Biochemist: This site on osmotically inducible protein C mixes lysines with hydrophobic side chains, so a binder has to cover greasy surface while accommodating positive charge. How does a nanobody manage both?

The target sequence is: MKVNIERLDDAFHMRASNENGNTIEMDTSASHGGSGQGVSPMQLLLAGVGGCSAIDIISILKKQKQPLGKFTIEVDGSRVDATPSVFEKIKVTYRLHGDLDENKVRKAIDLSVEKYCSVSKMLEKTAEIETAFEIIRD

The starting nanobody is: QVKLEESGGGLVQAGGSLRLSCAASGSIDGILDMGWFRQAPGKEREFVADINTFDDFPYYADSVKGRFTIYRDNYKNTVYLQMNSLKPEDTAVYYCNADDLSRGKIYWGQGTQVTVSS

Predicted complex (target, then binder):
């Protein structure tokens, strides 16, 4: 698995690409001299937790024949006051739309975080990972 | 790697029964479900039944509900398909599959022939 990163300006605007040409853009905050044209590297780790677990949850709910509609995820990380300033806590909140069984949703989330999500299993060695969910029937 | 070994196919008269077996070996920890598809000559492969490894909940195609039963032997990593009240329309090659979520890959067996004579 390979990712290439290219600097796009004379500052910190970066593009990461995979072997298929799919891209994500990174930058840093204005206070660190960035232009705000991408997510920060630390935010990319949060997106990785949300995205990796989402893939698992979608797959498991499909096997459980659950009618998942809209699906949004909020990932909130708090960092230690130290150098390096790593995440100490990461909270993942899943918002799932549909006529879903609460126990099946809980099982899907637990299976992902405890077994299948490689990103959360890597980050849990240094950060506390907490999950919550809400089923929205609209 | 996951390897799937099927057995139990054969020739049977209409109304008869067969039990198919599929044993999984290798790196099987990531398997989310195991199940059966079938393919008759000149037709596309179609879903028959599967069973989730995490809750043992079975699912069936409408055409086999009430006649076929899928179940697992947890100790042997083996999935069985009990096929009762067989019809000529059930004649096909039956393929075992395993969906490995951790590798993002579906493994297939080589197939076992089921032939139902009228």
């Amino acid at each position: 698995m390979k990712v290439n990163i290219e600097r796009l300006d004379d500052a910190f605007h970066m593009r990461a690409s995979n072997e298929n040409g799919n891209t994500i853009e990174m930058d840093t905050s204005a206070s660190h001299g960035g232009s705000g044209q991408g997510v920060s590297p630390m935010q990319l780790l949060l997106a990785g937790v949300g995205g990796c677990s989402a893939i698992d949850i979608i797959s498991i709910l499909k096997k459980q024949k659950q009618p998942l509609g809209k699906f949004t995820i909020e990932v909130d990380g708090s960092r230690v006051d130290a150098t390096p300033s790593v995440f100490e806590k990461i909270k993942v909140t899943y918002r799932l739309h549909g006529d879903l069984d609460e126990n099946k949703v809980r099982k899907a989330i637990d299976l992902s975080v405890e077994k299948y999500c490689s990103v959360s299993k890597m980050l849990e060695k240094t950060a506390e990972i907490e999950t919550a969910f809400e089923i929205i029937r609209d | 790697q996951v390897k799937l070994e099927e057995s139990g196919g054969g020739l049977v008269q209409a109304g008869g029964s067969l039990r198919l077996s599929c044993a999984a070996s290798g790196s099987i920890d990531g398997i989310l479900d195991m199940g059966w598809f079938r393919q008759a000559p000149g037709k596309e492969r179609e879903f028959v039944a599967d069973i989730n490894t995490f809750d043992d909940f079975p699912y069936y195609a409408d055409s086999v509900k009430g006649r076929f039963t899928i179940y697992r032997d947890n100790y042997k990593n083996t999935v069985y398909l009990q096929m009762n009240s067989l019809k000529p329309e059930d004649t096909a090659v039956y393929y075992c599959n395993a969906d490995d979520l951790s590798r993002g890959k579906i493994y297939w067996g080589q197939g076992t022939q089921v032939t139902v004579s009228s």

Structural biologist: Every structure and outcome here is computed, and none rests on a binding measurement. Numbering is sequential along each chain rather than by antibody convention.

Biochemist: What does F57->E/S102->A do in the nanobody?

Structural biologist: F57 in CDR2 has no steady partner, and S102 in CDR3 rests on target Y116. The variant is a better predicted binder and becomes the working design. A102 keeps that contact, E57 has no steady partner either, and binder L101 gains target S59. Neither change can be credited alone.

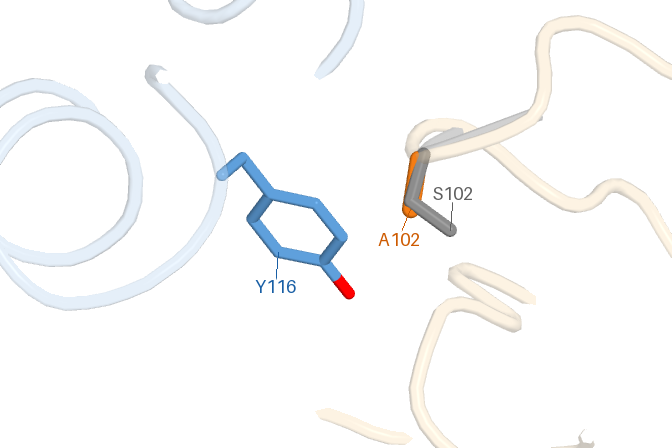
S102->A beside target Y116, with the old side chain gray, the new one orange and target residues blue. Here and below, any dashes link polar atoms that lie close in one sampled model; only those that persist from model to model count as bonds in the text.

Biochemist: And D29->G/G30->S/L101->N?

Structural biologist: In CDR1, D29 makes a backbone hydrogen bond to target K115 and G30 grazes Y116; L101 covers target D56, S59, I60 and Y116. These changes are expected to hurt. N101 keeps only S59, with a hydrogen bond, the K115 bond disappears, and binder A102 leaves Y116. Lost hydrophobic coverage probably contributes.

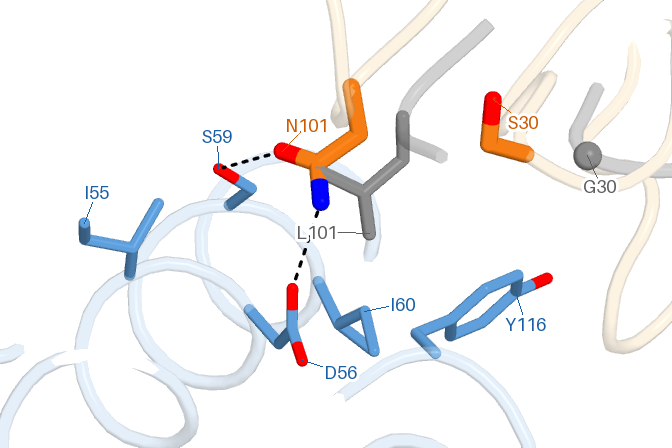
L101->N and G30->S with target D56, S59, I60 and Y116.

Biochemist: What about G30->L/N52->Y?

Structural biologist: G30 skims target Y116, while N52 in CDR2 hydrogen-bonds to the backbone of target K63. This is a much poorer predicted binder. It has no reliable placement, so crowding by the larger side chains is only a guess.

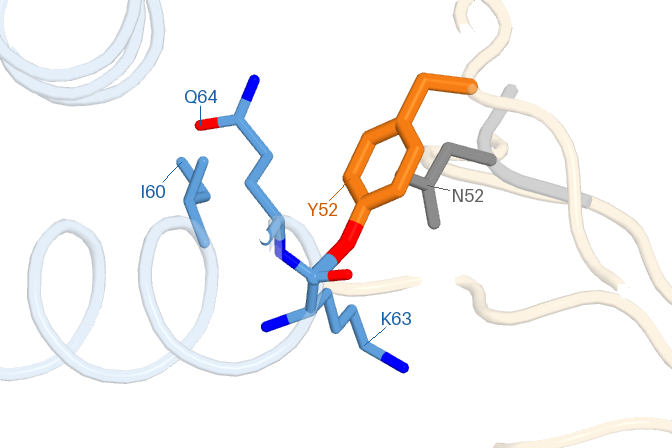
N52->Y with target I60, K63 and Q64.

Biochemist: How does F54->I/Y59->N/L101->I fare?

Structural biologist: In CDR2, F54 lies against target I60, K63, Q64 and L111, and Y59 bonds to K63's backbone and touches K65. L101 covers the patch around target I60 and Y116. The combination is predicted to be very harmful. No dependable complex emerges, perhaps because several packing surfaces are reshaped together.

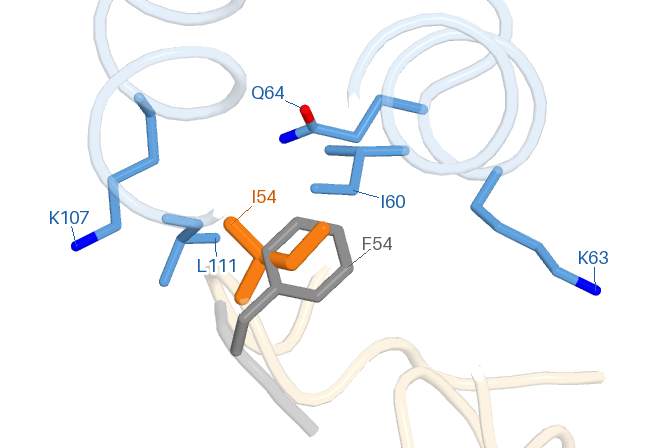
F54->I among target I60, K63, Q64, K107 and L111.

Biochemist: And N52->L/Y59->H?

Structural biologist: Both old residues hydrogen-bond to target K63's backbone. The pair is expected to enhance affinity and joins the working design. Both bonds go, as do the contacts of F54 with target K63 and L101 with target S59, but L52 lies along target K63 and Q64, and H59 against K65. Nonpolar contact with those side chains' carbon stems may outweigh the losses.

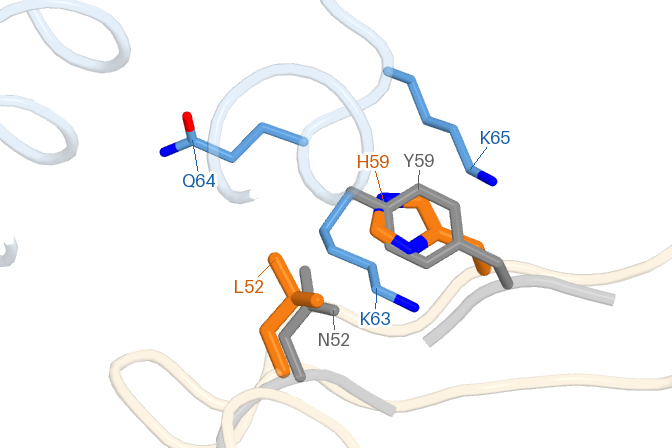
N52->L and Y59->H with target K63, Q64 and K65.

Biochemist: What happens with L32->I/E57->I?

Structural biologist: L32 in CDR1 touches target I60 and K63, and E57 now forms a salt bridge with target K104. The variant is predicted to be harmless but no improvement, so it is not kept. I32 adds target Y116 while the bridge vanishes. Either both matter little or they cancel.

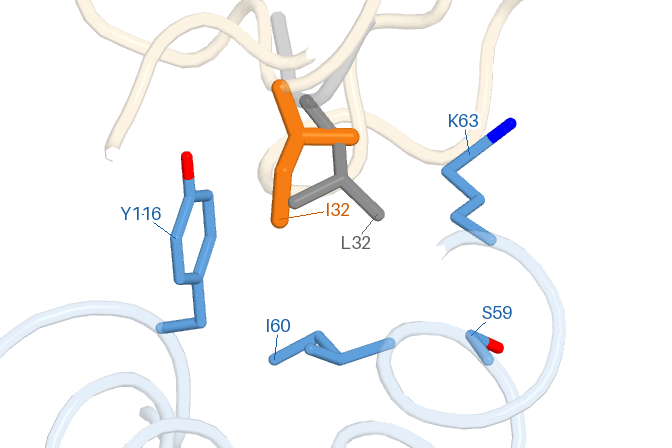
L32->I with target I60, K63 and Y116.

Biochemist: And I31->M/D33->Y/L101->Y?

Structural biologist: In CDR1, I31 brushes target Y116 and D33 pairs with K63's charge; L101 meets target D56, I60 and Y116. This is expected to reduce affinity sharply. The binding geometry becomes uncertain; the tyrosines may be too bulky here.

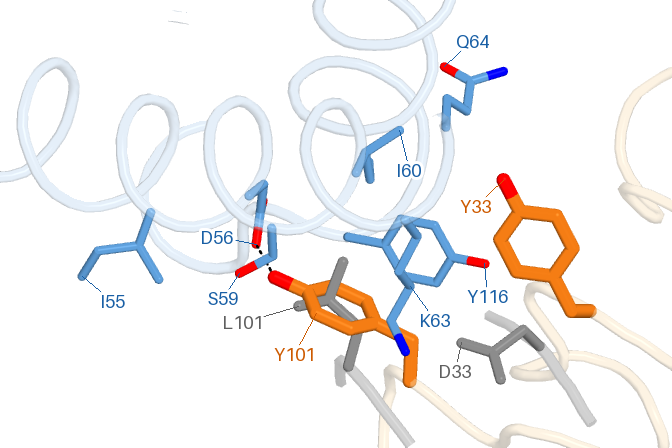
L101->Y and D33->Y with target D56, I60, K63 and Y116.

Biochemist: What of G30->M/I31->K/L52->W?

Structural biologist: G30 now has a backbone hydrogen bond to target Y116, which I31 brushes, and L52 contacts target K63 and Q64. The result is a far poorer predicted binder, without a trustworthy pose. Extra bulk, or positive charge near a lysine-rich surface, could be responsible.

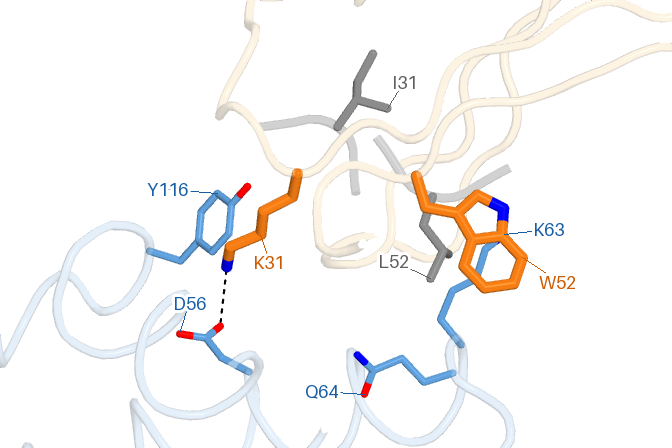
L52->W and I31->K with target D56, K63, Q64 and Y116.

Biochemist: And G30->P/E57->P?

Structural biologist: G30 holds that bond to target Y116, and E57 bridges to target K104. The prolines are expected to hurt badly. The hydrogen bond survives, but the bridge goes and binder F54 loses target I60. Since the I57 variant tolerates losing the bridge, proline's backbone restrictions seem the likelier cause.

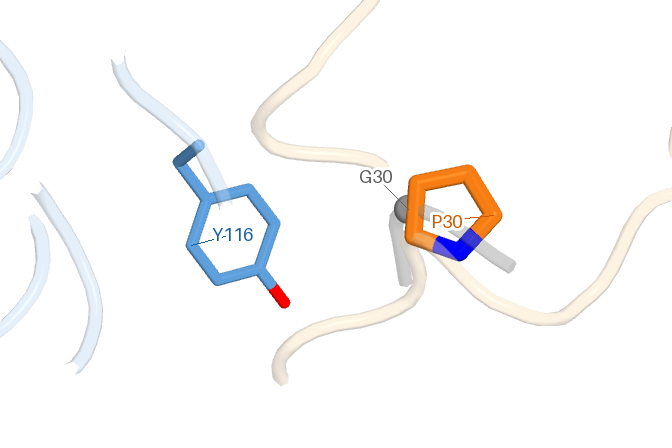
G30->P beside target Y116.

Biochemist: How about L52->H/D99->N?

Structural biologist: L52 sits on target K63 and Q64, and D99 in CDR3 forms a salt bridge with K63. This pair is predicted to be harmful. H52 gains a bond to K63's backbone and binder D50 bridges to that lysine, but N99 hardly reaches it and binder L32 loses it. The new polar contacts apparently cannot compensate.

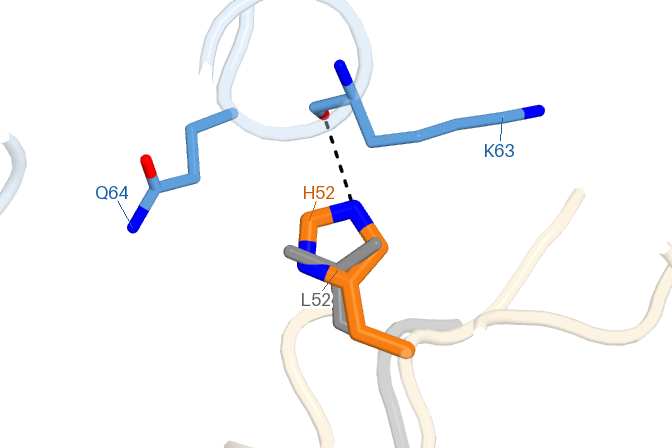
L52->H with target K63 and Q64.

Biochemist: And G30->M/H59->E/A102->D?

Structural biologist: G30 and A102 both meet target Y116, and H59 leans on target K65. The variant is a much poorer predicted binder. E59 forms a salt bridge with K65, yet M30 trades the backbone bond for packing, D102 loses Y116, and binder L32 leaves target I60. Disruption around Y116 plausibly outweighs the new charge pair.

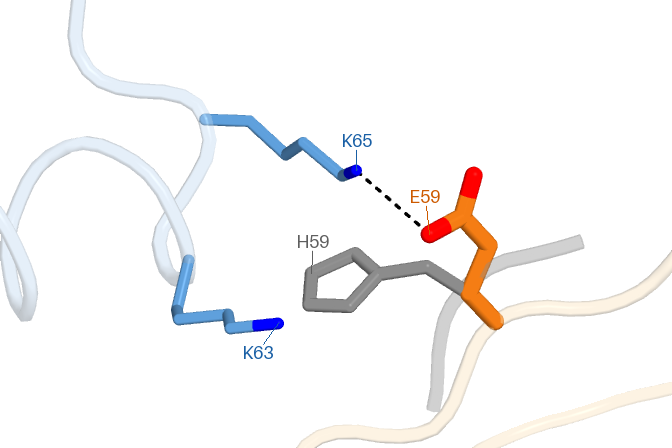
H59->E with target K63 and K65.

Biochemist: What does L32->I/F54->Y/D99->E do?

Structural biologist: L32 touches target I60 and K63, F54 spans target I60, Q64, K107 and L111, and D99 pairs with K63. The set is expected to reduce affinity. E99 keeps the bridge and Y54 hydrogen-bonds to Q64, but both I32 and Y54 miss I60, and binder L101 loses target D56. Uncovering I60 is a likely cost.

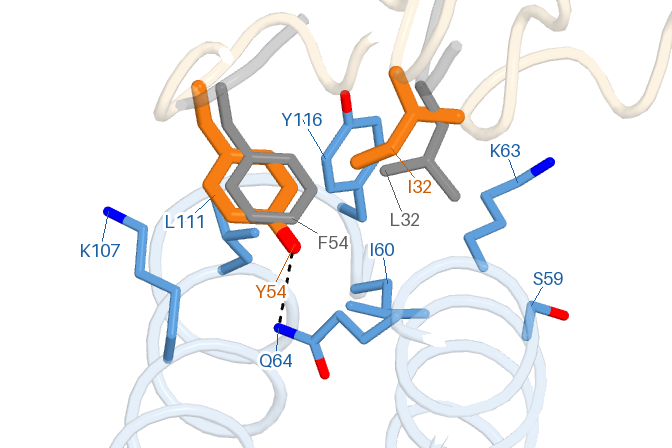
F54->Y and L32->I with target I60, Q64, L111 and Y116.

Biochemist: And D33->A/F54->N?

Structural biologist: D33 bridges to target K63, while F54's ring reaches from target I60 to L111. These changes are predicted to be harmful. A33 still touches K63, without a charge, and N54 retains only L111, although binder D55 and H59 gain target K107 and Q64, respectively. I suspect the missing ring, but it is not isolated.

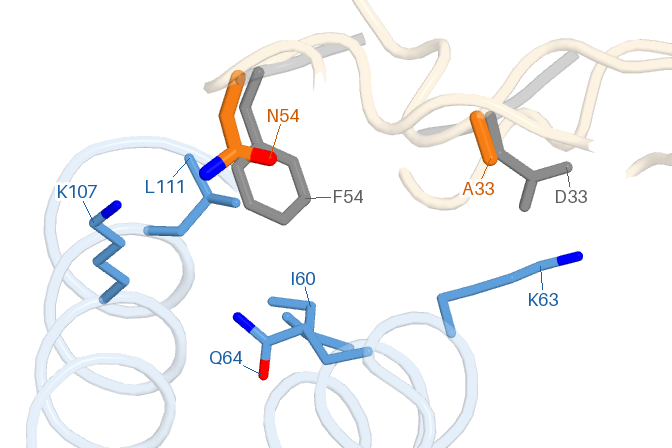
F54->N and D33->A with target I60, K63, Q64, K107 and L111.

Biochemist: What about L32->M/D33->S/P58->A?

Structural biologist: L32 contacts target I60 and K63, D33 bridges to K63, and P58 in CDR2 has no steady partner. The variant is expected to help and becomes the working design. M32 extends to target S59, S33 hydrogen-bonds to K63, and A58 stays unengaged. With binder D99 still supplying a countercharge, a neutral partner may suffice at 33, though any of the changes could explain the gain.

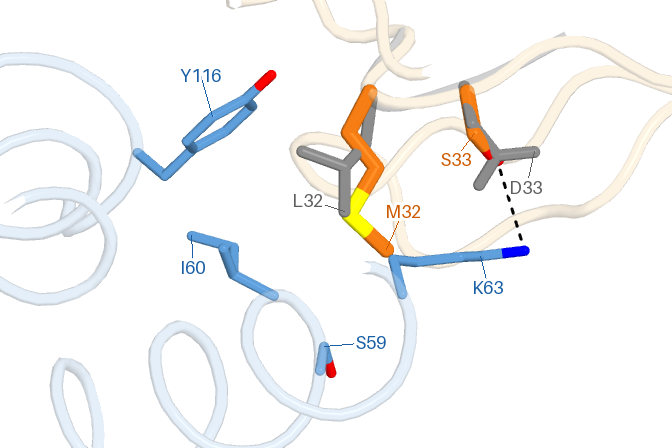
L32->M and D33->S with target S59, I60 and K63.

Biochemist: And L52->Y/F54->V?

Structural biologist: L52 rests on target K63 and Q64, and F54 on target I60, Q64, K107 and L111. This pair is expected to hurt greatly. No convincing arrangement is found; tyrosine may crowd its site while valine underfills the other.

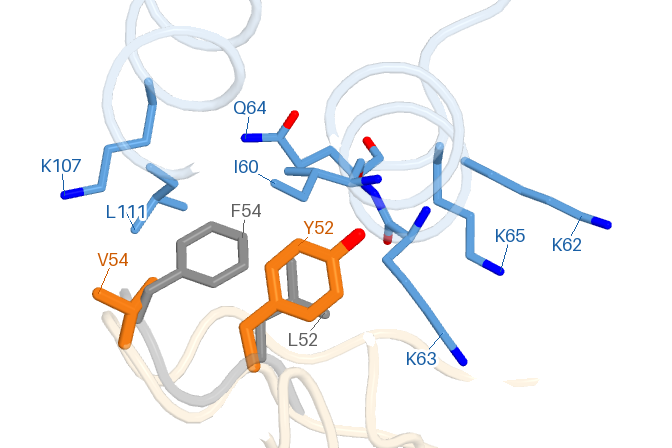
L52->Y and F54->V, laid onto the earlier design's pose, with target I60, K63, Q64 and L111.

Biochemist: Which design is best overall?

Structural biologist: The one carrying L32->M/D33->S/N52->L/F57->E/P58->A/Y59->H/S102->A. It is a far better predicted binder than the start, with a confidently modelled interface.

Its sequence is: QVKLEESGGGLVQAGGSLRLSCAASGSIDGIMSMGWFRQAPGKEREFVADILTFDDEAHYADSVKGRFTIYRDNYKNTVYLQMNSLKPEDTAVYYCNADDLARGKIYWGQGTQVTVSS

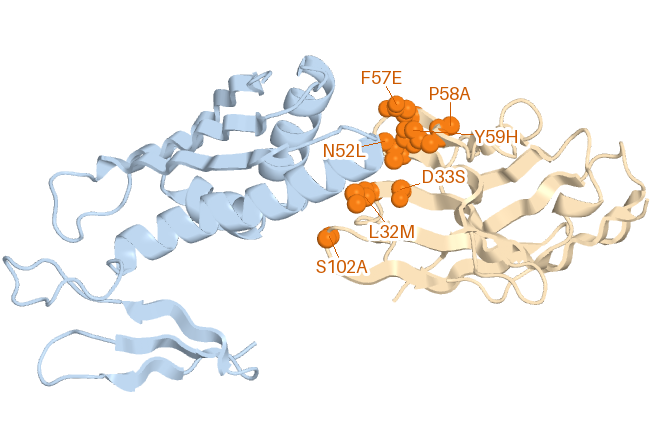
The final complex, with the target pale blue, the binder pale orange and side chains that differ from the start as orange spheres.

Biochemist: So what does this target want from a binder?

Structural biologist: The predictions favor hydrophobic cover over target I60 from binder M32, F54 and L101, with F54 also reaching target L111. Around target K63 they favor an acid at binder position 99, a small polar residue at 33 and leucine at 52. Target Y116 is met by binder L101 and A102, while D29 and G30 make backbone hydrogen bonds to target K115 and Y116. Binder H59 rests on target K65, and E57's bridge to target K104 looks dispensable.

They disfavor large aromatics at 52, replacing F54 or L101, and gaining polar contacts at the expense of packing. Every variant replacing G30 also fares worse. Because the changes all come in groups, these preferences for single positions remain inferences.